The target is a putative pre-16S rRNA nuclease: MEKRIIAFDIGDKRVGVAVSDPFNTFALPASTFFRTKNAEEDAEKLAALAREKEAGLIVCGLPFNFDGSESAQTIKTKKFAQLLEARTELPVVFEDERFTTMEAERVLISGGVRRENRKQSIDSIAASYILEGYLNKRNKGANQ

The starting binder was this nanobody, numbered sequentially along the chain: EVQLVESGGGLVQAGGSLRLSCVASGITLEDSANAWYRQPPGNERDWVATIFGPLTWYADSVKGRFTVSRDNAKNTLYLQMNSLEPEDTATYYCWDDKAEIWGQGTLVTVSS

Folding the sequences together gives this model.
């Protein structure tokens, strides 16, 4: 059985976390990690989470501009992903995240989640859509 | 000891309904994502439905026919299966993400 896949939606203050199911077919929202002012400390704690879930691959969302060009946030994300790769020795793959936060909020509103509780969940659900995008490509590519 | 125990499987005719239950002990389902999977005879285990807090997700093959729910007071996960088809024949398993455990499974057989 393959190792699980963990996904991160890396922001300045928060990181959304999702993990695949044991068969790598469905993305599960997991948690929200609150960042410190020390990126190396943050990366160490997220690496520990990846080890706890016995992950074999990291998926990170890339926040491109609408036109597909790189932004300052894109560069910050790539830098943080390098720290994750170093701490975990796991491959890191990137997925486009331009619309995942809006999708996550739509799902929470349709599910009746109160506004104050949506902030606690939205990051992990956005990460799950990033991971779902990767899983869909991976699984279709394997059979195409 | 931590365990999940499924029940409610059985033989049913196509078009019929069944309700599966999964009772948890040693863990609290409310704090976790919970899912139903199924394993058709001779095939791999496939994802069916997930519940996490108030949110639910379904595989395309069961959407509109199956409903996952949870009774936190009874620490029990449910799967309501309506409009059953022979292709739904499988052993159904419940799963808890936080504890990373499976139940023993309950067999559902849908006859034509």
């Amino acid at each position: 059985m393959e190792k699980r896949i963990i996904a991160f939606d890396i922001g300045d203050k928060r990181v959304g976390v999702a993990v695949s199911d044991p068969f790598n077919t469905f993305a599960l929202p997991a948690s929200t990690f609150f960042r410190t002012k020390n990126a190396e400390e943050d990366a160490e704690k997220l690496a520990a989470l990846a080890r706890e879930k016995e992950a074999g691959l990291i998926v990170c969302g890339l926040p491109f501009n609408f036109d597909g060009s790189e932004s300052a946030q894109t560069i910050k994300t790539k830098k943080f992903a390098q720290l994750l790769e170093a701490r975990t020795e796991l491959p890191v793959v990137f997925e486009d995240e331009r619309f995942t936060t809006m999708e996550a909020e739509r799902v929470l509103i349709s599910g009746g989640v109160r506004r104050e509780n949506r902030k606690q969940s939205i990051d992990s659900i956005a990460a799950s859509y990033i991971l779902e995008g990767y899983l869909n490509k991976r699984n279709k590519g394997a059979n195409q | 000891e931590v365990q999940l125990v499924e029940s409610g499987g059985g033989l049913v005719q196509a078009g019929g309904s069944l309700r599966l239950s999964c009772v948890a002990s040693g863990i609290t389902l409310e704090d976790s994502a919970n899912a139903w999977y199924r394993q058709p005879p001779g095939n791999e285990r496939d994802w069916v439905a997930t519940i996490f807090g108030p949110l639910t997700w379904y595989a395309d093959s069961v959407k509109g026919r199956f409903t996952v729910s949870r009774d936190n007071a009874k620490n029990t996960l449910y799967l309501q299966m309506n409009s059953l088809e022979p292709e739904d024949t499988a052993t159904y398993y419940c799963w808890d993400d936080k504890a990373e455990i499976w139940g023993q499974g309950t067999l559902v057989t849908v006859s034509s």

None of these binders was made or tested, so all structures and binding effects are predictions.

The first variant combined Leu55→Val and Trp57→Met in the binder's CDR2 with Trp95→Val in CDR3. On the target, Leu55 had touched Val107, Leu108 and Ile125, Trp57 had covered Phe26 and Pro29, and Trp95 had rested on Pro22 and Leu28. Predicted binding went down versus the starting design, which remained the reference (the best design so far). No reliable binding pose emerged. Shrinking three hydrophobic side chains at once probably gave up too much buried surface.

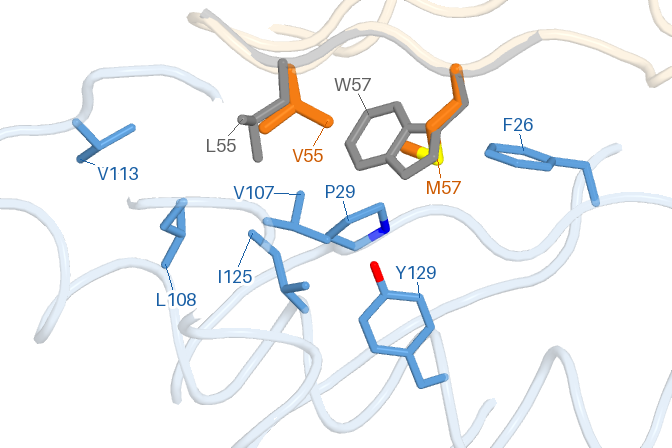
Leu55→Val and Trp57→Met overlaid on the reference pose, with old side chains gray, new ones orange and target residues, including Phe26, Pro29 and Val107, blue. Dashes in these pictures mark polar contacts in a single prediction; the text counts only contacts that most of the models share.

Next came Ala33→Thr in CDR1 and Phe52→Trp in CDR2. Ala33 had grazed target Leu28, and Phe52 had sat against target Pro29. These changes did not appreciably alter the binder's predicted affinity and were not kept. Thr33 brushed target Leu28 and Pro29, while the larger ring of Trp52 added target Ser121 and Ile125. Touching more residues brought no evident net benefit.

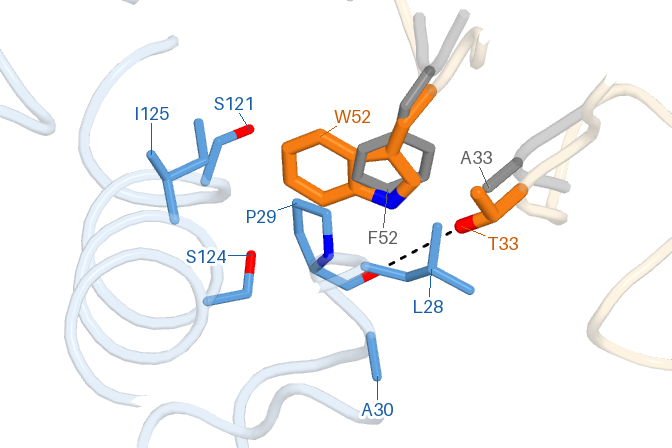
Phe52→Trp and Ala33→Thr beside target Leu28, Pro29, Ser121 and Ile125.

Phe52→Gly, Pro54→Ala and Leu55→Ile all fell in CDR2, where the old residues had touched, respectively, the target's Pro29, its Val113, and its Val107, Leu108 and Ile125 patch. This variant was predicted to bind less tightly than the reference and could not be placed with confidence. Losing the aromatic ring over target Pro29 was a plausible cause, though the mutations were not separated.

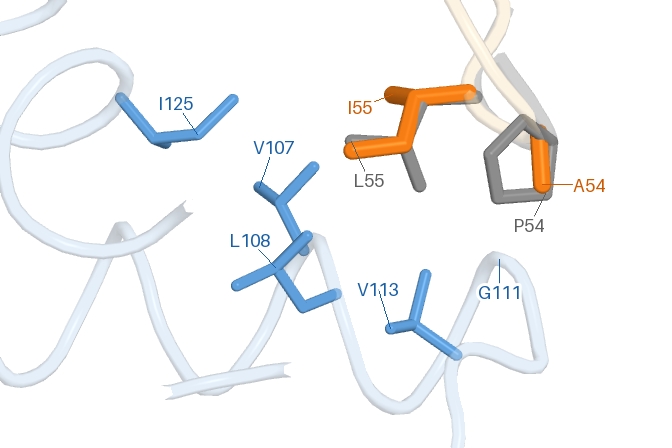
Leu55→Ile and Pro54→Ala near target Val107, Leu108, Val113 and Ile125.

Pro54→Arg was then paired with Leu55→Val, at the binder positions that had touched target Val113 and the helical patch around target Leu108. Modelled binding was down against the reference, and the pose was uncertain. A long, charged arginine may have suited this mostly nonpolar surface poorly, but the valine's share in the result was unknown.

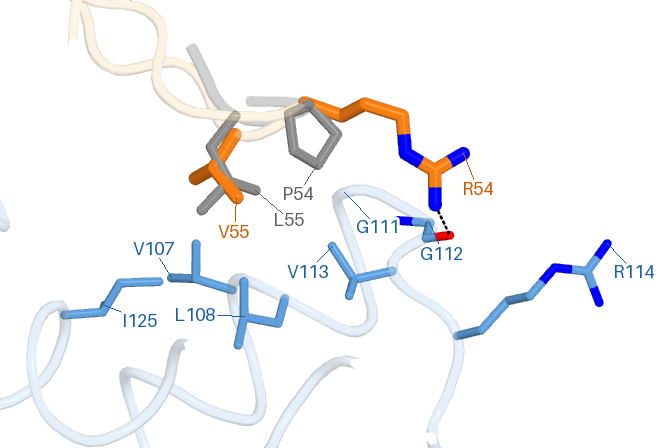
Leu55→Val and Pro54→Arg with target Val107, Leu108, Val113 and Arg114.

Ala33→Val, Gly53→Ile and Asp97→Phe changed one residue in each CDR. Ala33 had only skimmed target Leu28, Gly53 had made no lasting contact, and Asp97 had formed a salt bridge with target Arg4 while leaning on Leu28. Together, the changes increased the binder's predicted affinity, and this variant became the reference.

Phe97 gave up the salt bridge but packed against target Val19, Leu28, Ala30 and Lys53. Val33 lightly touched target Leu28 and Pro29, and Ile53 had no steady partner. Covering a hydrophobic strand surface with a ring may have been worth more than the charge pair, although the gain belonged to all three mutations as a set.

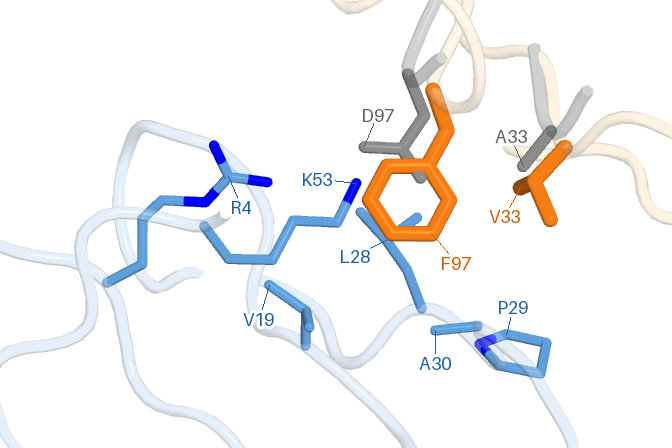
Asp97→Phe and Ala33→Val among target Arg4, Val19, Leu28, Ala30 and Lys53.

On that background came Thr50→Val and Phe52→Tyr in CDR2. Thr50 had touched target Phe26, and Phe52 by now lay against both Pro29 and Ile125 of the target. The variant was expected to bind more tightly than the reference and took its place. Both new residues kept the same partners, so the contacts did not explain the gain. One possibility was that valine, with a methyl where threonine has a hydroxyl, better matched the target's Phe26 ring.

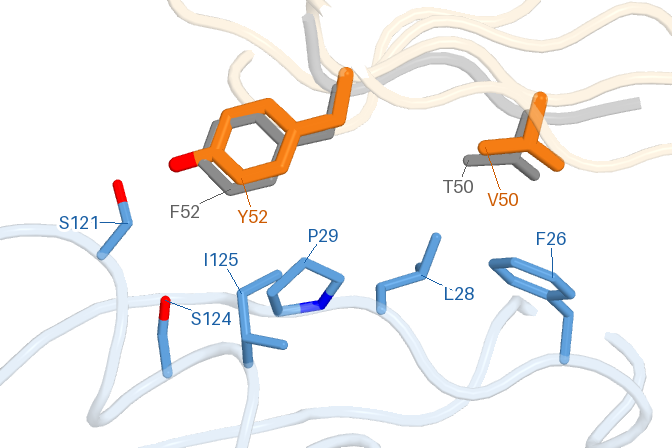
Phe52→Tyr and Thr50→Val facing target Phe26, Pro29 and Ile125.

Val50→Ser and Tyr52→Val revisited the same two binder positions, which had covered target Phe26, Pro29 and Ile125. Predicted binding fell far below the reference, with no dependable pose. Serine is small and polar, and valine lacks the reach of an aromatic ring, so the pair probably left this hydrophobic surface poorly covered.

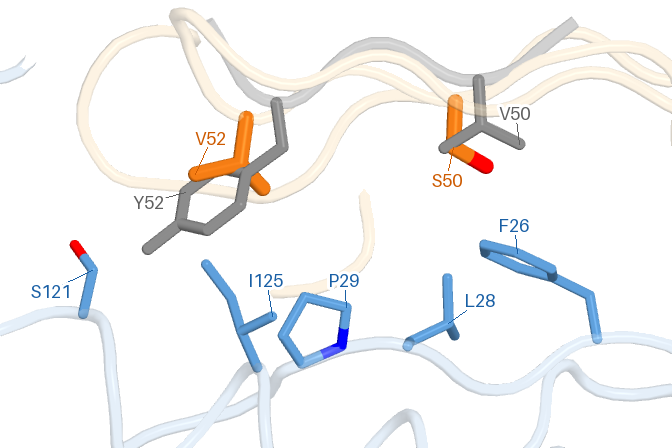
Tyr52→Val and Val50→Ser near target Phe26, Pro29 and Ile125.

Another variant joined Pro54→Gly in CDR2 to Glu100→Asp in CDR3. Pro54 had rested on target Gly111 and Val113, and Glu100 had made salt bridges to target Arg4 and Lys53. The two changes decreased the binder's computed affinity. Gly54 only grazed target Gly111, though binder Leu55 picked up both of the proline's former partners. Asp100 held target Arg4 but lost Lys53, probably because aspartate is one methylene shorter, and that may have contributed to the drop.

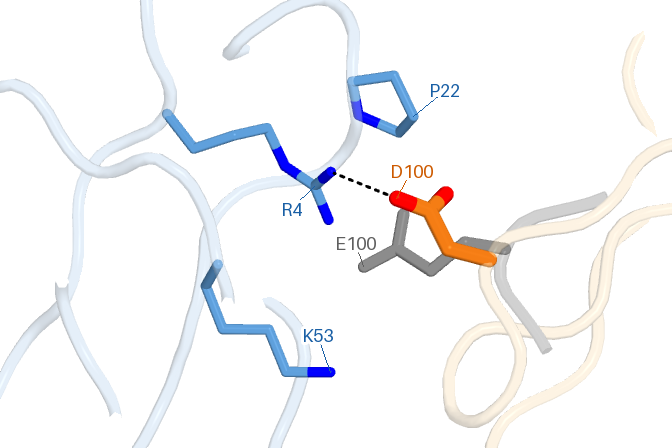
Glu100→Asp with target Arg4, Pro22 and Lys53.

Pro54→Asn came with Trp95→Asp and Phe97→Gln. Pro54 had touched target Gly111 and Val113, while the two CDR3 rings had together covered target Val19, Pro22, Leu28 and Ala30. The variant was expected to bind far less tightly than the reference, and its placement was unreliable. Polar side chains are costly to strip of water, and this nonpolar patch probably offered little in return.

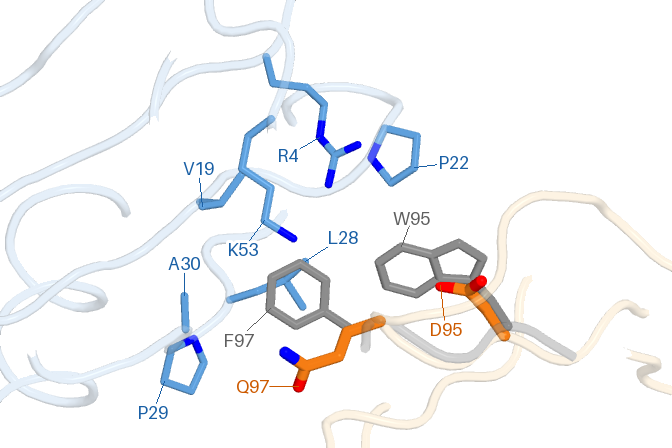
Phe97→Gln and Trp95→Asp overlaid on the reference pose beside target Val19, Pro22, Leu28 and Ala30.

Glu100→Asp appeared again, this time with Val33→Thr. Val33 had packed against target Pro29, while Glu100 had bridged target Arg4 and Lys53. Predicted binding was down versus the reference. Thr33 gained a hydrogen bond to the backbone of target Pro29, but Asp100 again reached only Arg4, and binder Pro54 lost touch with target Gly111. The repeat cast suspicion on the shorter acid without isolating it.

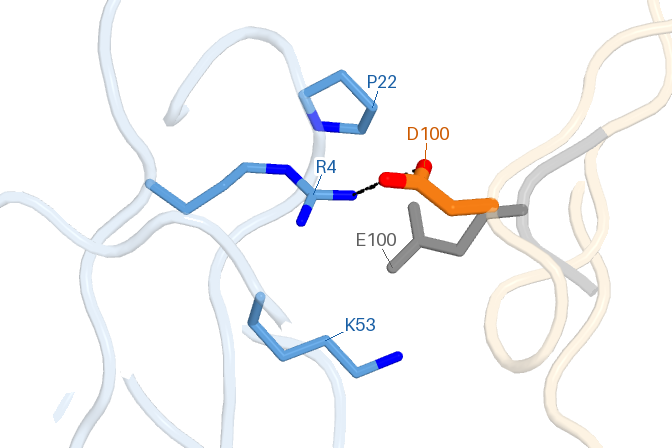
Glu100→Asp near target Arg4, Pro22 and Lys53.

Leu55→Val was next combined with Ala99→Asn in CDR3. Leu55 had touched target Val107, Leu108 and Ile125, whereas Ala99 had no regular partner. The changes increased the binder's predicted affinity, and both entered the reference.

Val55 kept only target Val107, Asn99 made no lasting contact, and binder Glu100 lost its bridge to target Lys53. Meanwhile, binder Trp47 gained target Thr25 and binder Trp57 gained target Pro29. The smaller residue at 55 may have let those rings settle closer. Valine there had appeared in two losing variants, which showed why a combination says little about each member.

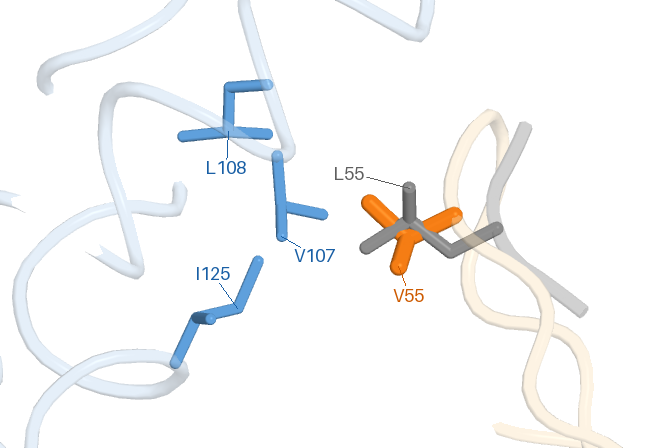
Leu55→Val facing target Val107, Leu108 and Ile125.

Val55→Gly and Glu100→Asp then altered the residues that had met target Val107 and Arg4, respectively. This variant was predicted to bind much less tightly than the reference. Asp100 kept the salt bridge, but Gly55 had no stable contact and the pose shifted. Binder Val33 moved from target Pro29 to Leu28 and binder Trp57 reached target Val107, while binder Tyr52 lost target Ile125 and binder Asp46 lost a hydrogen bond to target Thr25. A side chain at 55 may have helped seat the whole binder.

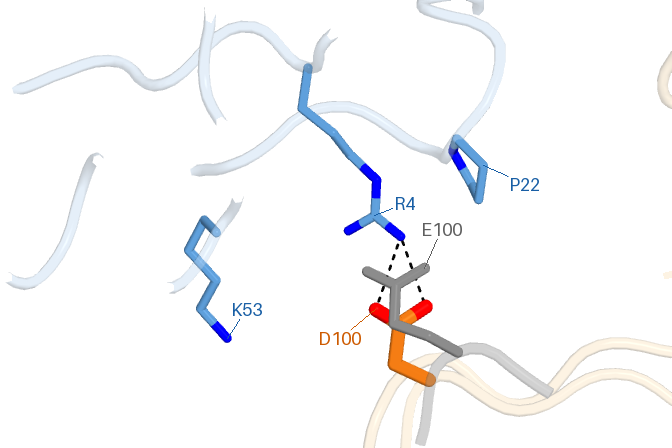
Glu100→Asp beside target Arg4, Pro22 and Lys53.

Tyr52→His and Trp57→Tyr exchanged two CDR2 rings. Tyr52 had lain on target Pro29 and Ile125, and Trp57 on target Phe26 and Pro29. Modelled binding dropped sharply against the reference, leaving no trustworthy pose. Both replacements were aromatic but smaller and more polar, suggesting that ring size and hydrophobicity mattered in at least one position.

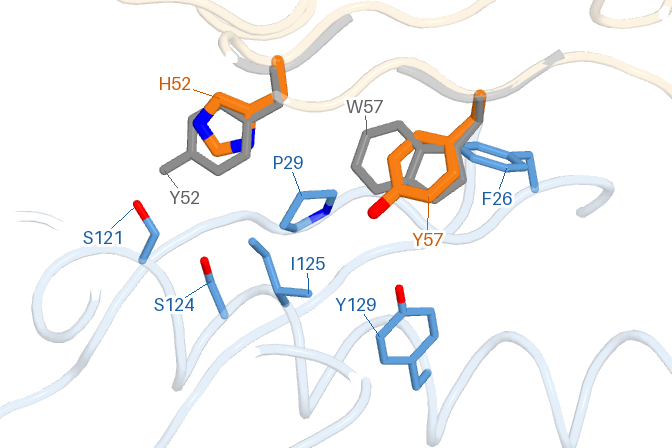
Trp57→Tyr and Tyr52→His with target Phe26, Pro29, Ile125 and Tyr129.

Val33→Asp, Val55→Tyr and Phe97→Gly replaced residues that had touched, respectively, the target's Pro29, its Val107, and its Val19, Leu28 and Ala30 patch. The changes greatly decreased the binder's predicted affinity, and no clear binding mode emerged. A charge against nonpolar surface, crowding at 55 and the missing ring at 97 could each have contributed.

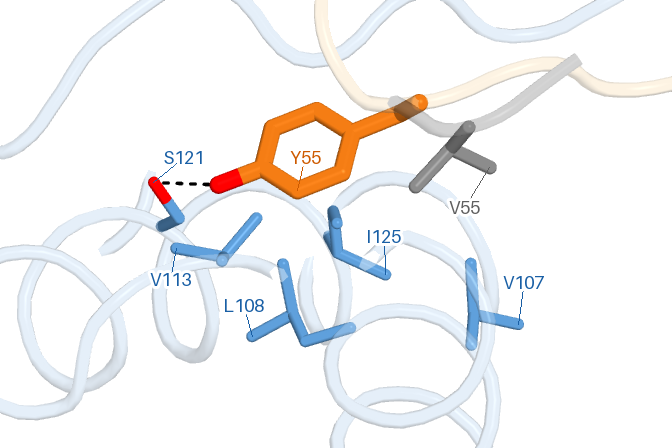
Val55→Tyr near target Val107, Leu108, Val113 and Ile125.

Pro54→Gly returned alongside Asn34→Thr in CDR1. Pro54 had rested on target Gly111 and Val113, and Asn34 had made no consistent contact. The variant was expected to bind more tightly than the reference and replaced it.

Thr34 likewise had no steady partner, and Gly54 merely brushed target Gly111. Binder Trp57 traded its packing on target Pro29 for a hydrogen bond to target Tyr129. Binder Asp46 packed against target Thr25, though it also neared the like-charged target Asp21. The mutated residues' own contacts did not explain the gain, which may have come indirectly through loop shape.

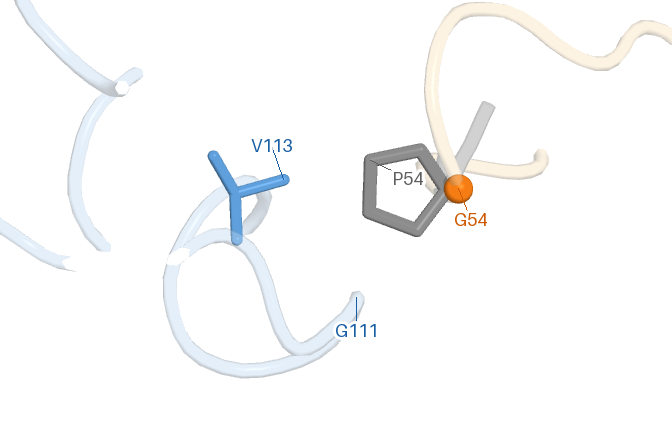
Pro54→Gly beside target Gly111 and Val113.

Glu30→Arg in CDR1 accompanied two reversions, Val50→Thr and Tyr52→Phe. Glu30 had no lasting contact, Val50 had touched target Phe26, and Tyr52 had covered target Pro29 and Ile125. Predicted binding went down versus the reference. Arg30 found no regular partner, and the reverted residues kept theirs, with Phe52 adding target Ser121. Binder Asp46 drew away from target Asp21 but lost its hydrogen bond and packing with target Thr25. The result fitted the earlier preference for valine plus tyrosine, though the charge reversal could also have mattered.

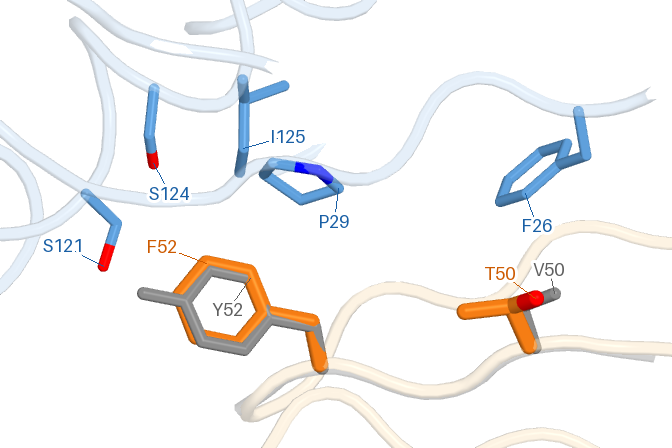
Tyr52→Phe and Val50→Thr facing target Phe26, Pro29, Ser121 and Ile125.

Tyr52→Asp and Ile53→Gly changed neighbors in CDR2. Tyr52 had covered target Pro29 and Ile125, and Ile53 had by now settled against target Leu108 and Val113. The pair greatly decreased the binder's computed affinity and gave no convincing pose. Introducing a charge and deleting the adjacent side chain probably dismantled the loop's hydrophobic face.

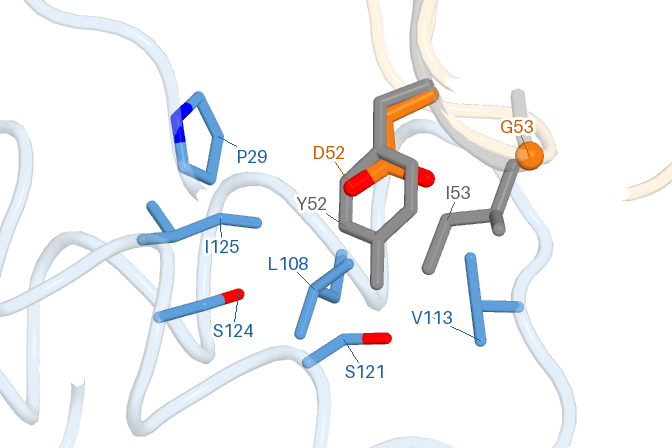
Tyr52→Asp and Ile53→Gly among target Pro29, Leu108, Val113 and Ile125.

The best design overall was the variant that added Asn34→Thr and Pro54→Gly. It also carried Ala33→Val, Thr50→Val, Phe52→Tyr, Gly53→Ile, Leu55→Val, Asp97→Phe and Ala99→Asn, and was predicted to bind far better than the start, with a confidently modelled interface.

Its sequence was: EVQLVESGGGLVQAGGSLRLSCVASGITLEDSVTAWYRQPPGNERDWVAVIYIGVTWYADSVKGRFTVSRDNAKNTLYLQMNSLEPEDTATYYCWDFKNEIWGQGTLVTVSS

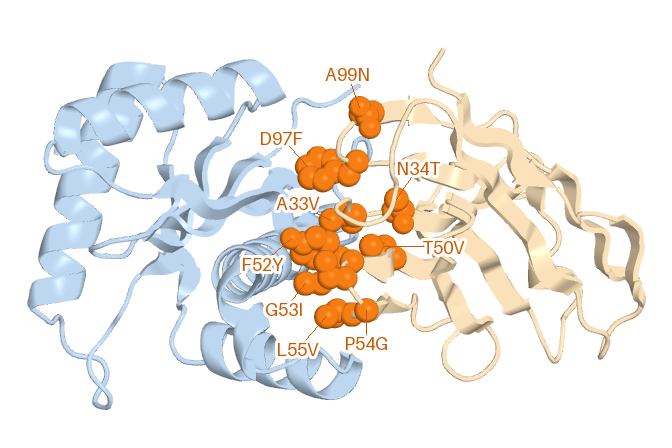
The whole final complex, with the target pale blue, the binder pale orange and side chains that differ from the start as orange spheres.

For this target, the predictions favored broad hydrophobic coverage of the stretch from Val19 to Ala30. Binder Trp95 and Phe97 covered target Val19, Pro22, Leu28 and Ala30, while binder Trp47, Val50 and Trp57 surrounded target Phe26. Binder Val33 and Tyr52 met target Pro29, with the tyrosine also reaching target Ile125. Branched aliphatic residues at binder positions 53 and 55 suited target Val107, Leu108 and Val113. The framework's Tyr37, Arg45 and Trp102 lay against target Phe23 but were never varied.

The favored design also made polar links, from binder Glu100, Tyr37, Asp46 and Trp57 to target Arg4, Asp21, Thr25 and Tyr129, respectively. The predictions disfavored variants that replaced the large rings at 52, 57, 95 or 97 with smaller or strongly polar residues, put glycine at 53 or 55, or shortened Glu100 to aspartate. Every mutation was tried in company, so these preferences were firmer for the combinations than for any single residue.